Target, the KH type-2 domain of the GTPase Era from Lactobacillus delbrueckii subsp. bulgaricus: IREQILRLTDQEVPHSTAVWVDQMNQRINGKLQIDATIFVEKDGQKRIIIGQRGSMIKQIGMRSRKEIENLLGEKVNLKLWVKVRR

Starting antibody Fv: VH: QVQLQQSGAELMKPGASVKISCKATGYSFDDYYIEWVKQRPGHGLEWIGEIYPGLGTANYNEKFKGKATFTADTSSNTAYMQLSSLTSEDSAVYYCARGNLRDFNLIDYWGQGTSVTVSS VL: DIKMTQSPSSMYASLGERVTITCKASQDIDDNISWFQQKPGKSPKTLIYRTDNLQDGVPSRFSGSGSGQDYSLTISSLEYEDMGIYYCLQDNVGPYTFGSGTKLEIK

The predicted pose of the binder on its target:
Amino acid sequence: IREQILRLTDQEVPHSTAVWVDQMNQRINGKLQIDATIFVEKDGQKRIIIGQRGSMIKQIGMRSRKEIENLLGEKVNLKLWVKVRR
Amino acid sequence: QVQLQQSGAELMKPGASVKISCKATGYSFDDYYIEWVKQRPGHGLEWIGEIYPGLGTANYNEKFKGKATFTADTSSNTAYMQLSSLTSEDSAVYYCARGNLRDFNLIDYWGQGTSVTVSS
Amino acid sequence: DIKMTQSPSSMYASLGERVTITCKASQDIDDNISWFQQKPGKSPKTLIYRTDNLQDGVPSRFSGSGSGQDYSLTISSLEYEDMGIYYCLQDNVGPYTFGSGTKLEIK
């Protein structure tokens, strides 16, 4: 499951250097919480991923959440962070 | 502790311009959106637009294009909204608020509001 | 623009009552709804985001539900401090739009 989530997230994030799943926990009422970080090498790449109003990162998150929900058959909250790894 | 401190109330004449400040403390100002919201008695709440201080990019509700202009000063952690060509329709309380992209939470914290009154 | 139809516009309720406030969107907003509380003389305060996520510091008697076009805010047991005006907000498609508000008064 964790490996499949990483693969889906990598497909949705062009030109990233890495994607890391920080946590995957079940909340009360059964909703799966997934925290993930997209690592890029440079500040310019962070700017591209955040885009206008964060529209790129929002689109990546919404599409990834939907695909993960379809795969697992349950609702998911996905939190995404973009960090520069040197 | 996240805090958004807005400038004080303004009494303005029609046709003037006003600039409202929003000073952020307690978080990384460059990494969060600042949202601007208008509240008129009897008209509820309206989203004016937003600015991402780290990139300086702004998105406006089309209704407020030409009326509102956003800027941000990352050295002082302060966002600004300028309202131009003031009319009585611009009399309202204006809020700044923080947008949290990580949680996809458009507004997680609100400023205290700035009252603008346009009279004459 | 997405229209948010909020109901009721005002209501009276007793302490300890279960209160439900609804918002209907003019199109599917994919769970992208937030709820706010505004007490008299104060700025709004975020209660819930993305349908059912409780903002930190908000009492657990507040909950959100819904999908597609139909969403609700529920207070399981009304307390005196819950008096105020409640607003929903969609952030699925810009421009982001608020509901017209629900004034909650306690008898």

The target site is rich in basic residues. Its helices present K46, R47, K58 and R65 alongside hydrophobic I50, I57 and M62, a loop contributes G51 to G54, and its strands supply K31 and V76 to V82. At the start, heavy-chain CDR-H1 and CDR-H2 meet the loop and the helix before it, CDR-H3 reaches the strand at target L80, and light-chain aspartates pair with target lysines and an arginine.

Numbering is sequential along each chain, and residues without a heavy-chain or light-chain label belong to the target. All structures and outcomes here are computed predictions, and none comes from an assay.

Round 1 makes heavy-chain D31E+D103N, which is predicted to reduce affinity. Heavy-chain D31 has no stable contact, whereas heavy-chain D103 lies against target K79 and forms a salt bridge with it. An amide cannot supply that charge, which may explain the loss, though the variant cannot be placed reliably. The starting Fv remains the working design.

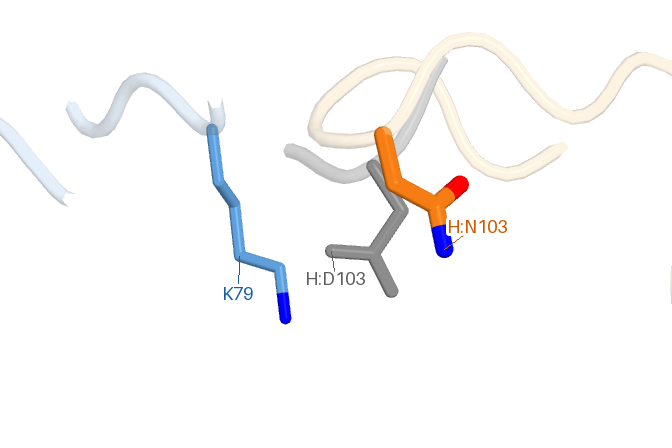
Heavy-chain D103N is shown beside target K79, with the old side chain gray, the new one orange and target residues blue. Dashes in these pictures mark polar contacts in a single prediction; the text counts only contacts that most of the models share.

In round 2, heavy-chain D31E+T57I+D103N is predicted to make a better binder, and all three edits enter the working design. Heavy-chain T57 only grazes target R53, while the isoleucine rests against R47, and heavy-chain L55 gains a backbone hydrogen bond to R47. Heavy-chain E31 finds no steady partner, and heavy-chain N103 touches K79 without the salt bridge. Only heavy-chain T57I separates this variant from the previous one, so it earns the credit, probably because isoleucine suits the aliphatic stem of arginine.

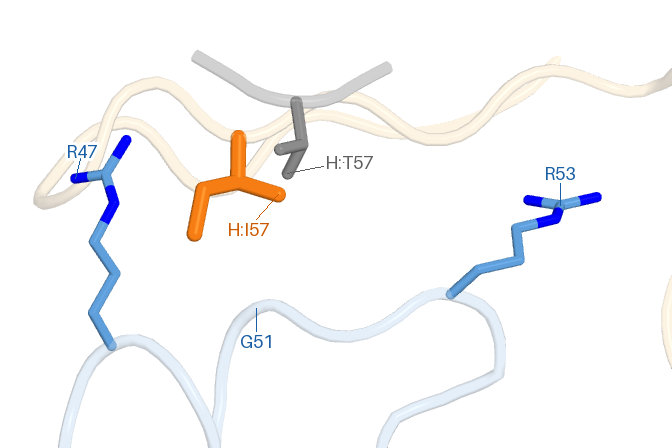
Heavy-chain T57I is shown with target R47, G51 and R53.

With heavy-chain R102P + light-chain N32W in round 3, the complex is expected to form more readily, and both edits are kept. Proline retains the arginine's backbone hydrogen bond with target L80 and its contact with W81. Tryptophan lies against K58, which the asparagine only brushes. Heavy-chain E31 gains a salt bridge and heavy-chain Y52 a hydrogen bond with K46, and heavy-chain Y32 meets W81, though light-chain D30 loses a salt bridge with K66. A stiffer loop, less positive charge and a broader aromatic surface could each contribute.

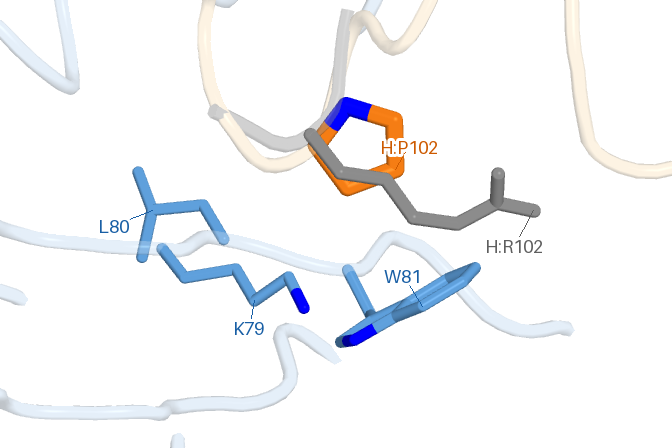
Heavy-chain R102P is shown with target K79, L80 and W81.

Round 4 examines heavy-chain P102Y + light-chain D52K+Y96R. Predicted binding is greatly diminished, and the edits are dropped. The original residues bond to the target L80 backbone, K31 and the R53 backbone, respectively. No dependable model of the new complex emerges, but placing positive charges opposite K31 and R53 plausibly causes repulsion.

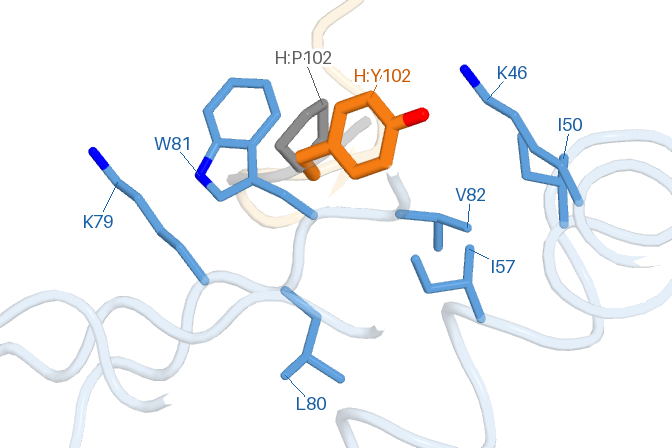
Heavy-chain P102Y is shown among target residues including I50, L80 and W81.

Round 5 evaluates heavy-chain P102M + light-chain D91W+Y96E, which badly hurts modelled binding and is set aside. Light-chain D91 holds target K58 through a salt bridge and a backbone hydrogen bond, and tryptophan replaces its charge with bulk. That is one possible cause, but the partners of L80 and R53 change too, and the variant's placement is uncertain.

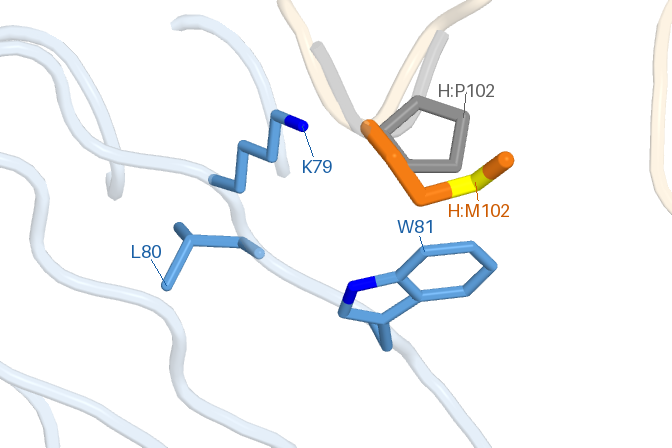
Heavy-chain P102M is shown with target K79, L80 and W81.

In round 6, heavy-chain Y33H+F104L is computed to lower affinity and is not kept. Heavy-chain F104 nestles against target I57, K58, G61 and L80, whereas leucine reaches only K58 and G61. The histidine also gives up the tyrosine's faint contacts with I50, R53 and G54. Leucine may be too small to span the hydrophobic patch between helix and strand.

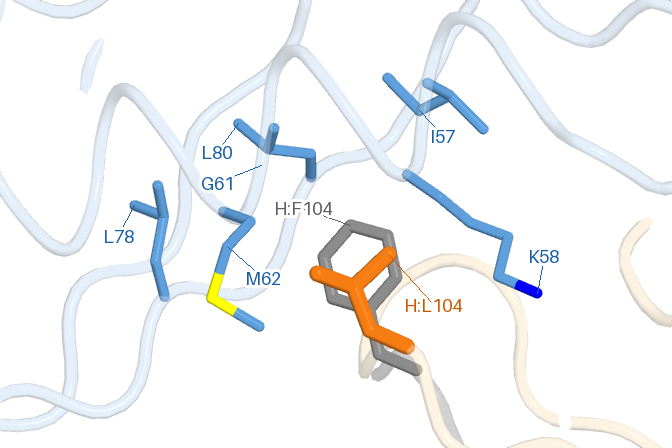
Heavy-chain F104L is shown with target residues including I57, K58, G61 and L80.

Round 7, heavy-chain Y32A+P102D + light-chain D30E, is predicted to leave a far poorer binder, so the working design stands. Both heavy-chain residues originally rest against target W81, while light-chain D30 only skims M62 and K66. The variant has no trustworthy pose, but stripping nonpolar surface from around W81 is a reasonable suspect, even with an acid added near a basic target.

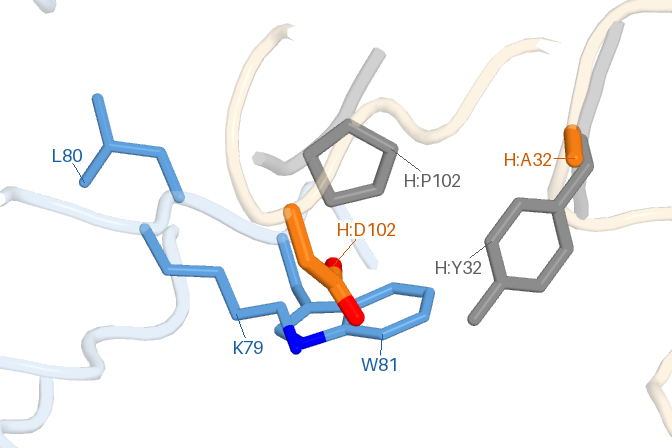
Heavy-chain Y32A+P102D is laid onto the earlier design's pose, with target K79, L80 and W81.

If the binder takes heavy-chain E31Y+P102M + light-chain N53L, as in round 8, the complex is expected to form much less readily. The edits are discarded. They remove the acid paired with target K46, the proline beside W81 and the amide hydrogen bonded to K31. The new contacts are unresolved, and any of these losses could matter.

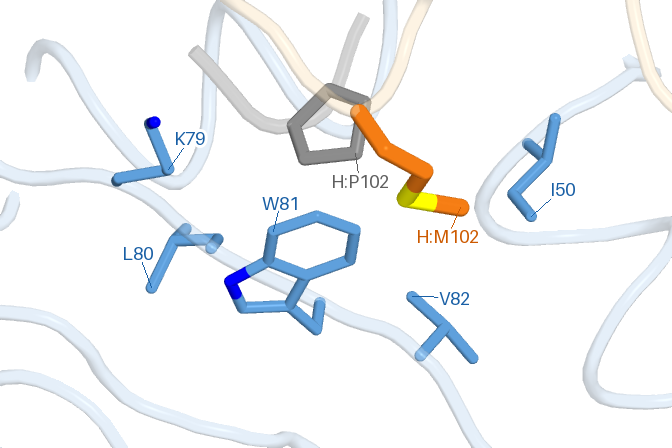
Heavy-chain P102M is shown with target I50 and K79 to V82.

Round 9 tests heavy-chain Y32N+Y33V+L55H. Computed binding falls sharply, and nothing is carried forward. Heavy-chain Y32 lies against target W81, heavy-chain Y33 grazes I50 and the loop, and heavy-chain L55 covers D43, K46 and R47. Losing two aromatic rings and making the leucine site polar probably weakens packing, although no reliable pose confirms it.

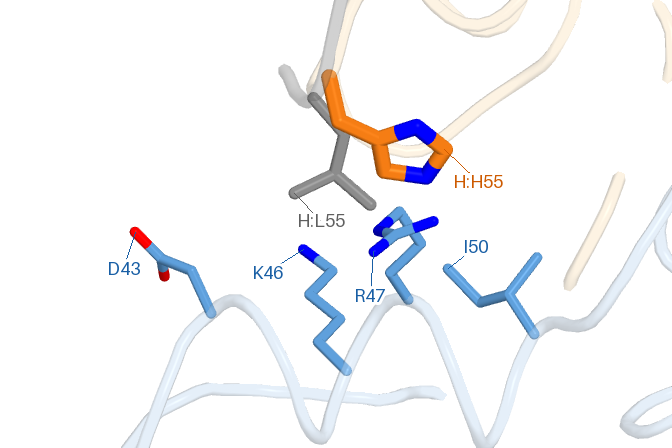
Heavy-chain L55H is shown with target D43, K46, R47 and I50.

Round 10 evaluates heavy-chain Y32W+Y33N + light-chain D52E, which hurts predicted binding and is left out. Tryptophan still meets target W81 and glutamate still pairs with K31, but asparagine makes no lasting contact. Heavy-chain E31 and Y52 both let go of K46. That loss may outweigh new packing at I50 and K79 and a restored salt bridge from light-chain D30 to K66.

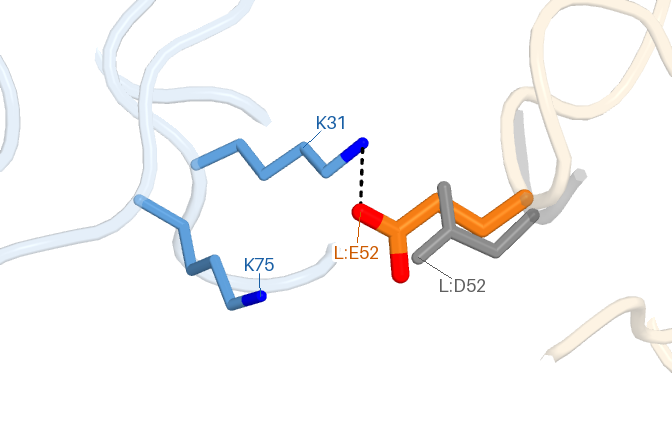
Light-chain D52E is shown with target K31 and K75.

In round 11, heavy-chain Y32F + light-chain D31E is predicted to enhance affinity, and both edits join the working design. Phenylalanine meets target W81 as tyrosine does, so the hydroxyl appears dispensable, and neither acid at light-chain 31 has a stable contact. The gains lie elsewhere: heavy-chain Y33 and N59 hydrogen bond to the backbones of I50 and G51, respectively, and heavy-chain I57 reaches G51. The heavy-chain loops may be settling more closely, though neither edit can be singled out.

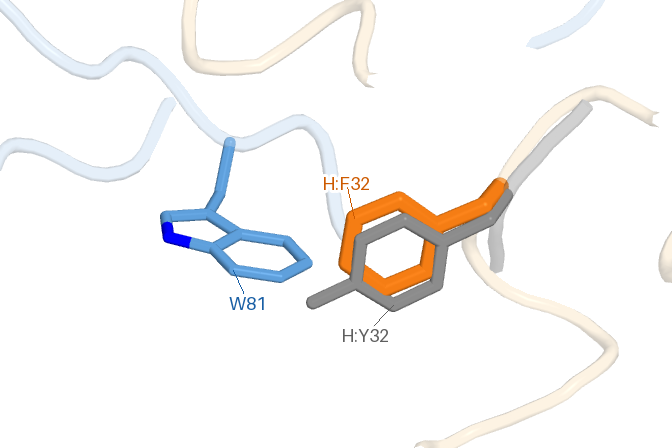
Heavy-chain Y32F is shown with target W81.

Against the working design, round 12's heavy-chain L55F+P102K is predicted to give a much poorer binder and is rejected. Lysine preserves the backbone bond with target L80 and the contact with W81. Phenylalanine stays on K46 and R47, with a backbone bond to R47, but leaves D43. Despite added packing at Q52 and R53, heavy-chain F32 parts from W81, and heavy-chain Y33 and Y52 lose their hydrogen bonds to I50 and K46. Added bulk, charge or flexibility may be displacing these neighbours.

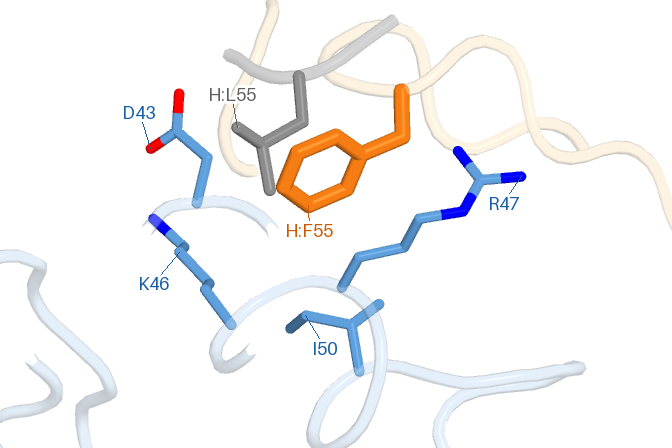
Heavy-chain L55F is shown with target D43, K46, R47 and I50.

With heavy-chain A58T+L106P+I107M in round 13, the complex is expected to form more readily, and this becomes the working design. None of these positions holds a steady target contact before or after. Heavy-chain I57 gains contact with I50 and light-chain Y96 hydrogen bonds to K58, while heavy-chain Y60 loses a backbone bond to R53. Direct contacts do not explain the gain, which may come from altered loop shape.

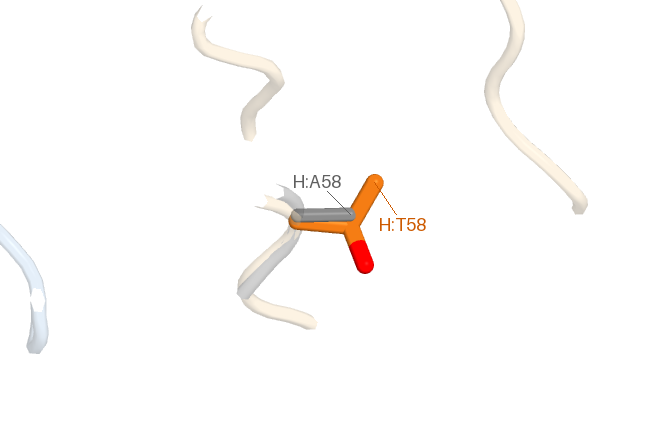
Heavy-chain A58T is shown, with no target residue near enough to draw.

Round 14 examines heavy-chain Y33L + light-chain D52Q. Modelled binding is greatly diminished, and neither edit stays. Leucine cannot make the tyrosine's hydrogen bond to the target I50 backbone, and glutamine merely brushes K31 where aspartate forms a salt bridge. Heavy-chain I57 also leaves I50 and G51, and heavy-chain E50 leaves R53, suggesting that the polar links help hold other packing in place.

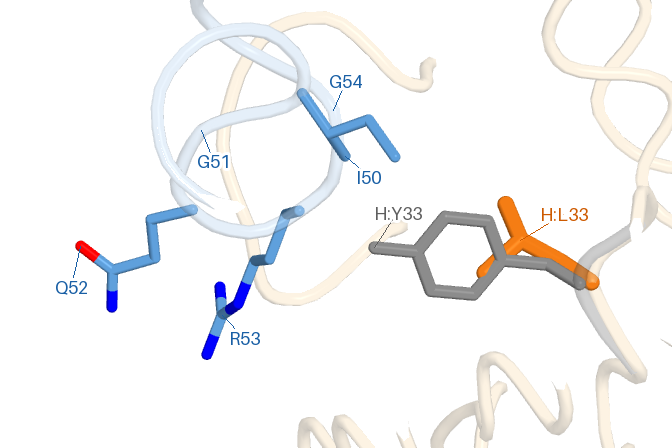
Heavy-chain Y33L is shown with target I50 to G54.

Round 15 evaluates heavy-chain Y52D+P102L+N103Y, which severely hurts predicted binding and is dropped. Heavy-chain Y52 hydrogen bonds to target K46 and lies across K46 and I50, a surface aspartate is too short to cover. The other edits replace the proline at L80 and add bulk near N77 and K79. Without a reliable pose, the cause stays open.

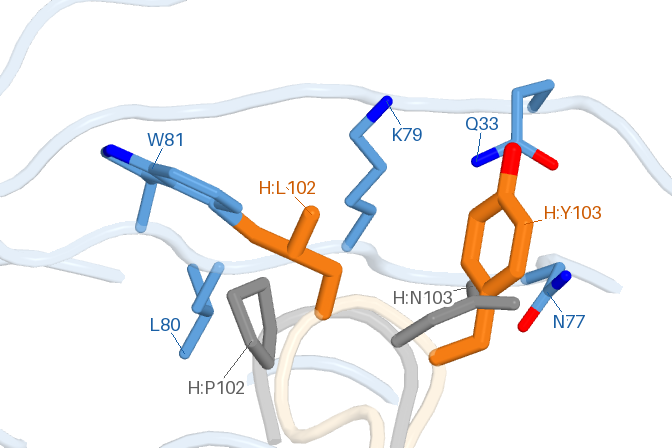
Heavy-chain P102L+N103Y is shown with target Q33, N77, K79, L80 and W81.

In round 16, heavy-chain L55N+F104I is computed to reduce affinity greatly, leaving the working design unchanged. Asparagine puts a polar group where leucine covers target D43, K46 and R47, and branched isoleucine replaces the flat ring between I57 and L80. Two packing sites probably suffer at once, though the variant cannot be positioned with confidence.

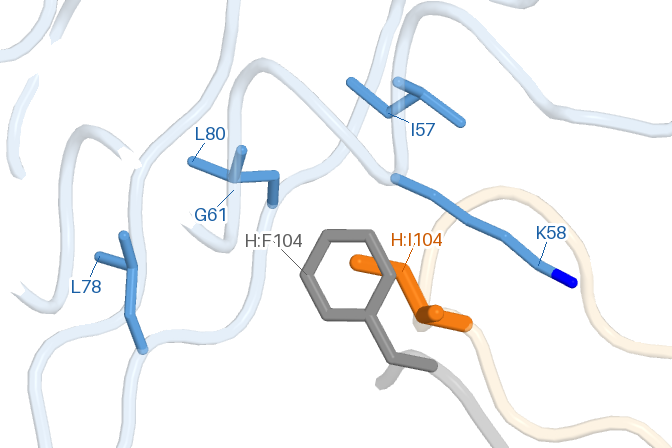
Heavy-chain F104I is shown with target I57, K58, G61, L78 and L80.

Round 17, heavy-chain N59R + light-chain D30S, is predicted to leave a poorer binder and is not adopted. Arginine lies against target Q52 in place of the asparagine's partner R53, while serine skims M62 as aspartate does. Heavy-chain E31 gains contact with W81, but heavy-chain E50, I57 and L101 lose contact with R53, I50 and G54, respectively. Both edits make the binder more positive, which may suit this basic site poorly.

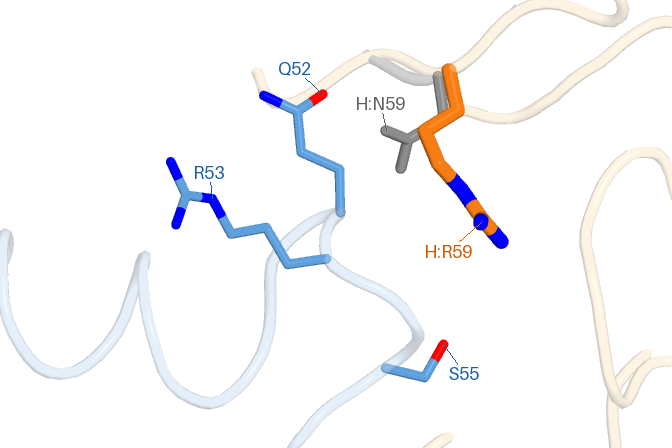
Heavy-chain N59R is shown with target Q52, R53 and S55.

With heavy-chain L101Y + light-chain R50K+Y96W in round 18, the complex is expected to form far less readily, and the edits are discarded. Heavy-chain L101 fits among target I50, G54, I57 and K58. Light-chain Y96 hydrogen bonds to K58 and the R53 backbone, and light-chain R50 to N77. Larger rings may crowd the site, and lysine keeps a positive charge near K31 and R65, but no dependable pose is available to check this.

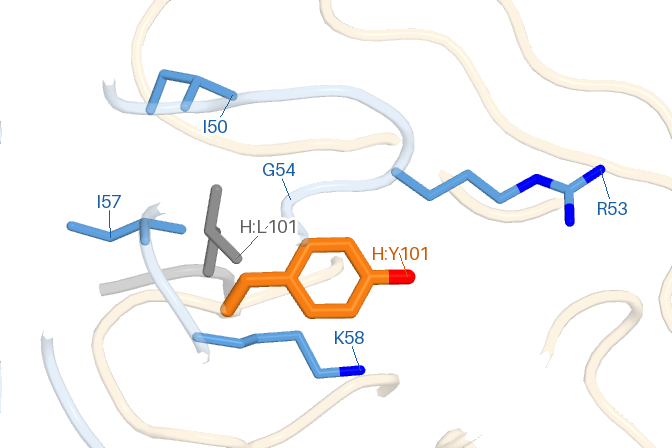
Heavy-chain L101Y is shown with target I50, R53, G54, I57 and K58.

The best design overall is the working design from round 13, carrying heavy-chain D31E+Y32F+T57I+A58T+R102P+D103N+L106P+I107M and light-chain D31E+N32W. It is predicted to bind far better than the start, and its modelled interface is confident.

Its sequence: VH: QVQLQQSGAELMKPGASVKISCKATGYSFDEFYIEWVKQRPGHGLEWIGEIYPGLGITNYNEKFKGKATFTADTSSNTAYMQLSSLTSEDSAVYYCARGNLPNFNPMDYWGQGTSVTVSS VL: DIKMTQSPSSMYASLGERVTITCKASQDIDEWISWFQQKPGKSPKTLIYRTDNLQDGVPSRFSGSGSGQDYSLTISSLEYEDMGIYYCLQDNVGPYTFGSGTKLEIK

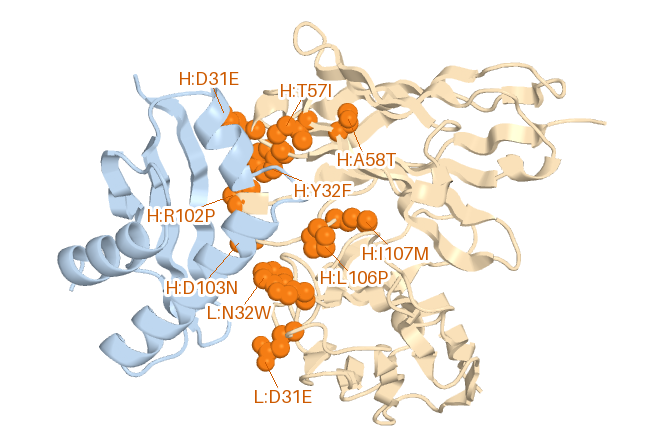
The whole final complex is shown with the target pale blue, the binder pale orange and side chains that differ from the start as orange spheres.

The predictions favor a binder with a closely fitted hydrophobic centre. In CDR-H3, that means leucine at heavy-chain 101 against target I50 and I57, phenylalanine at heavy-chain 104 between I57, G61 and L80, and proline at heavy-chain 102, bonded to the L80 backbone beside W81. Phenylalanine at heavy-chain 32 also covers W81. Aliphatic side chains at heavy-chain 55 and 57 suit the helix around R47, and isoleucine at the latter is the only edit whose benefit is isolated.

Around that centre, the predictions favor acids and aromatic rings facing the target's lysines. Heavy-chain E31 and Y52 engage K46, light-chain D91, Y96 and W32 surround K58, and light-chain D52 pairs with K31. Tyrosine at heavy-chain 33 adds a hydrogen bond to the I50 backbone, and loop positions outside the interface are also worth varying.

They disfavor adding positive charge, removing paired acids, resizing the central hydrophobic residues, and trading a packed ring for a small or acidic side chain. Every variant that replaces heavy-chain Y33, L55, P102 or F104, or light-chain D52 or Y96, is predicted to bind less well. Each of those variants carries other edits too, so these positions are sensible ones to preserve, although none is shown to be essential alone.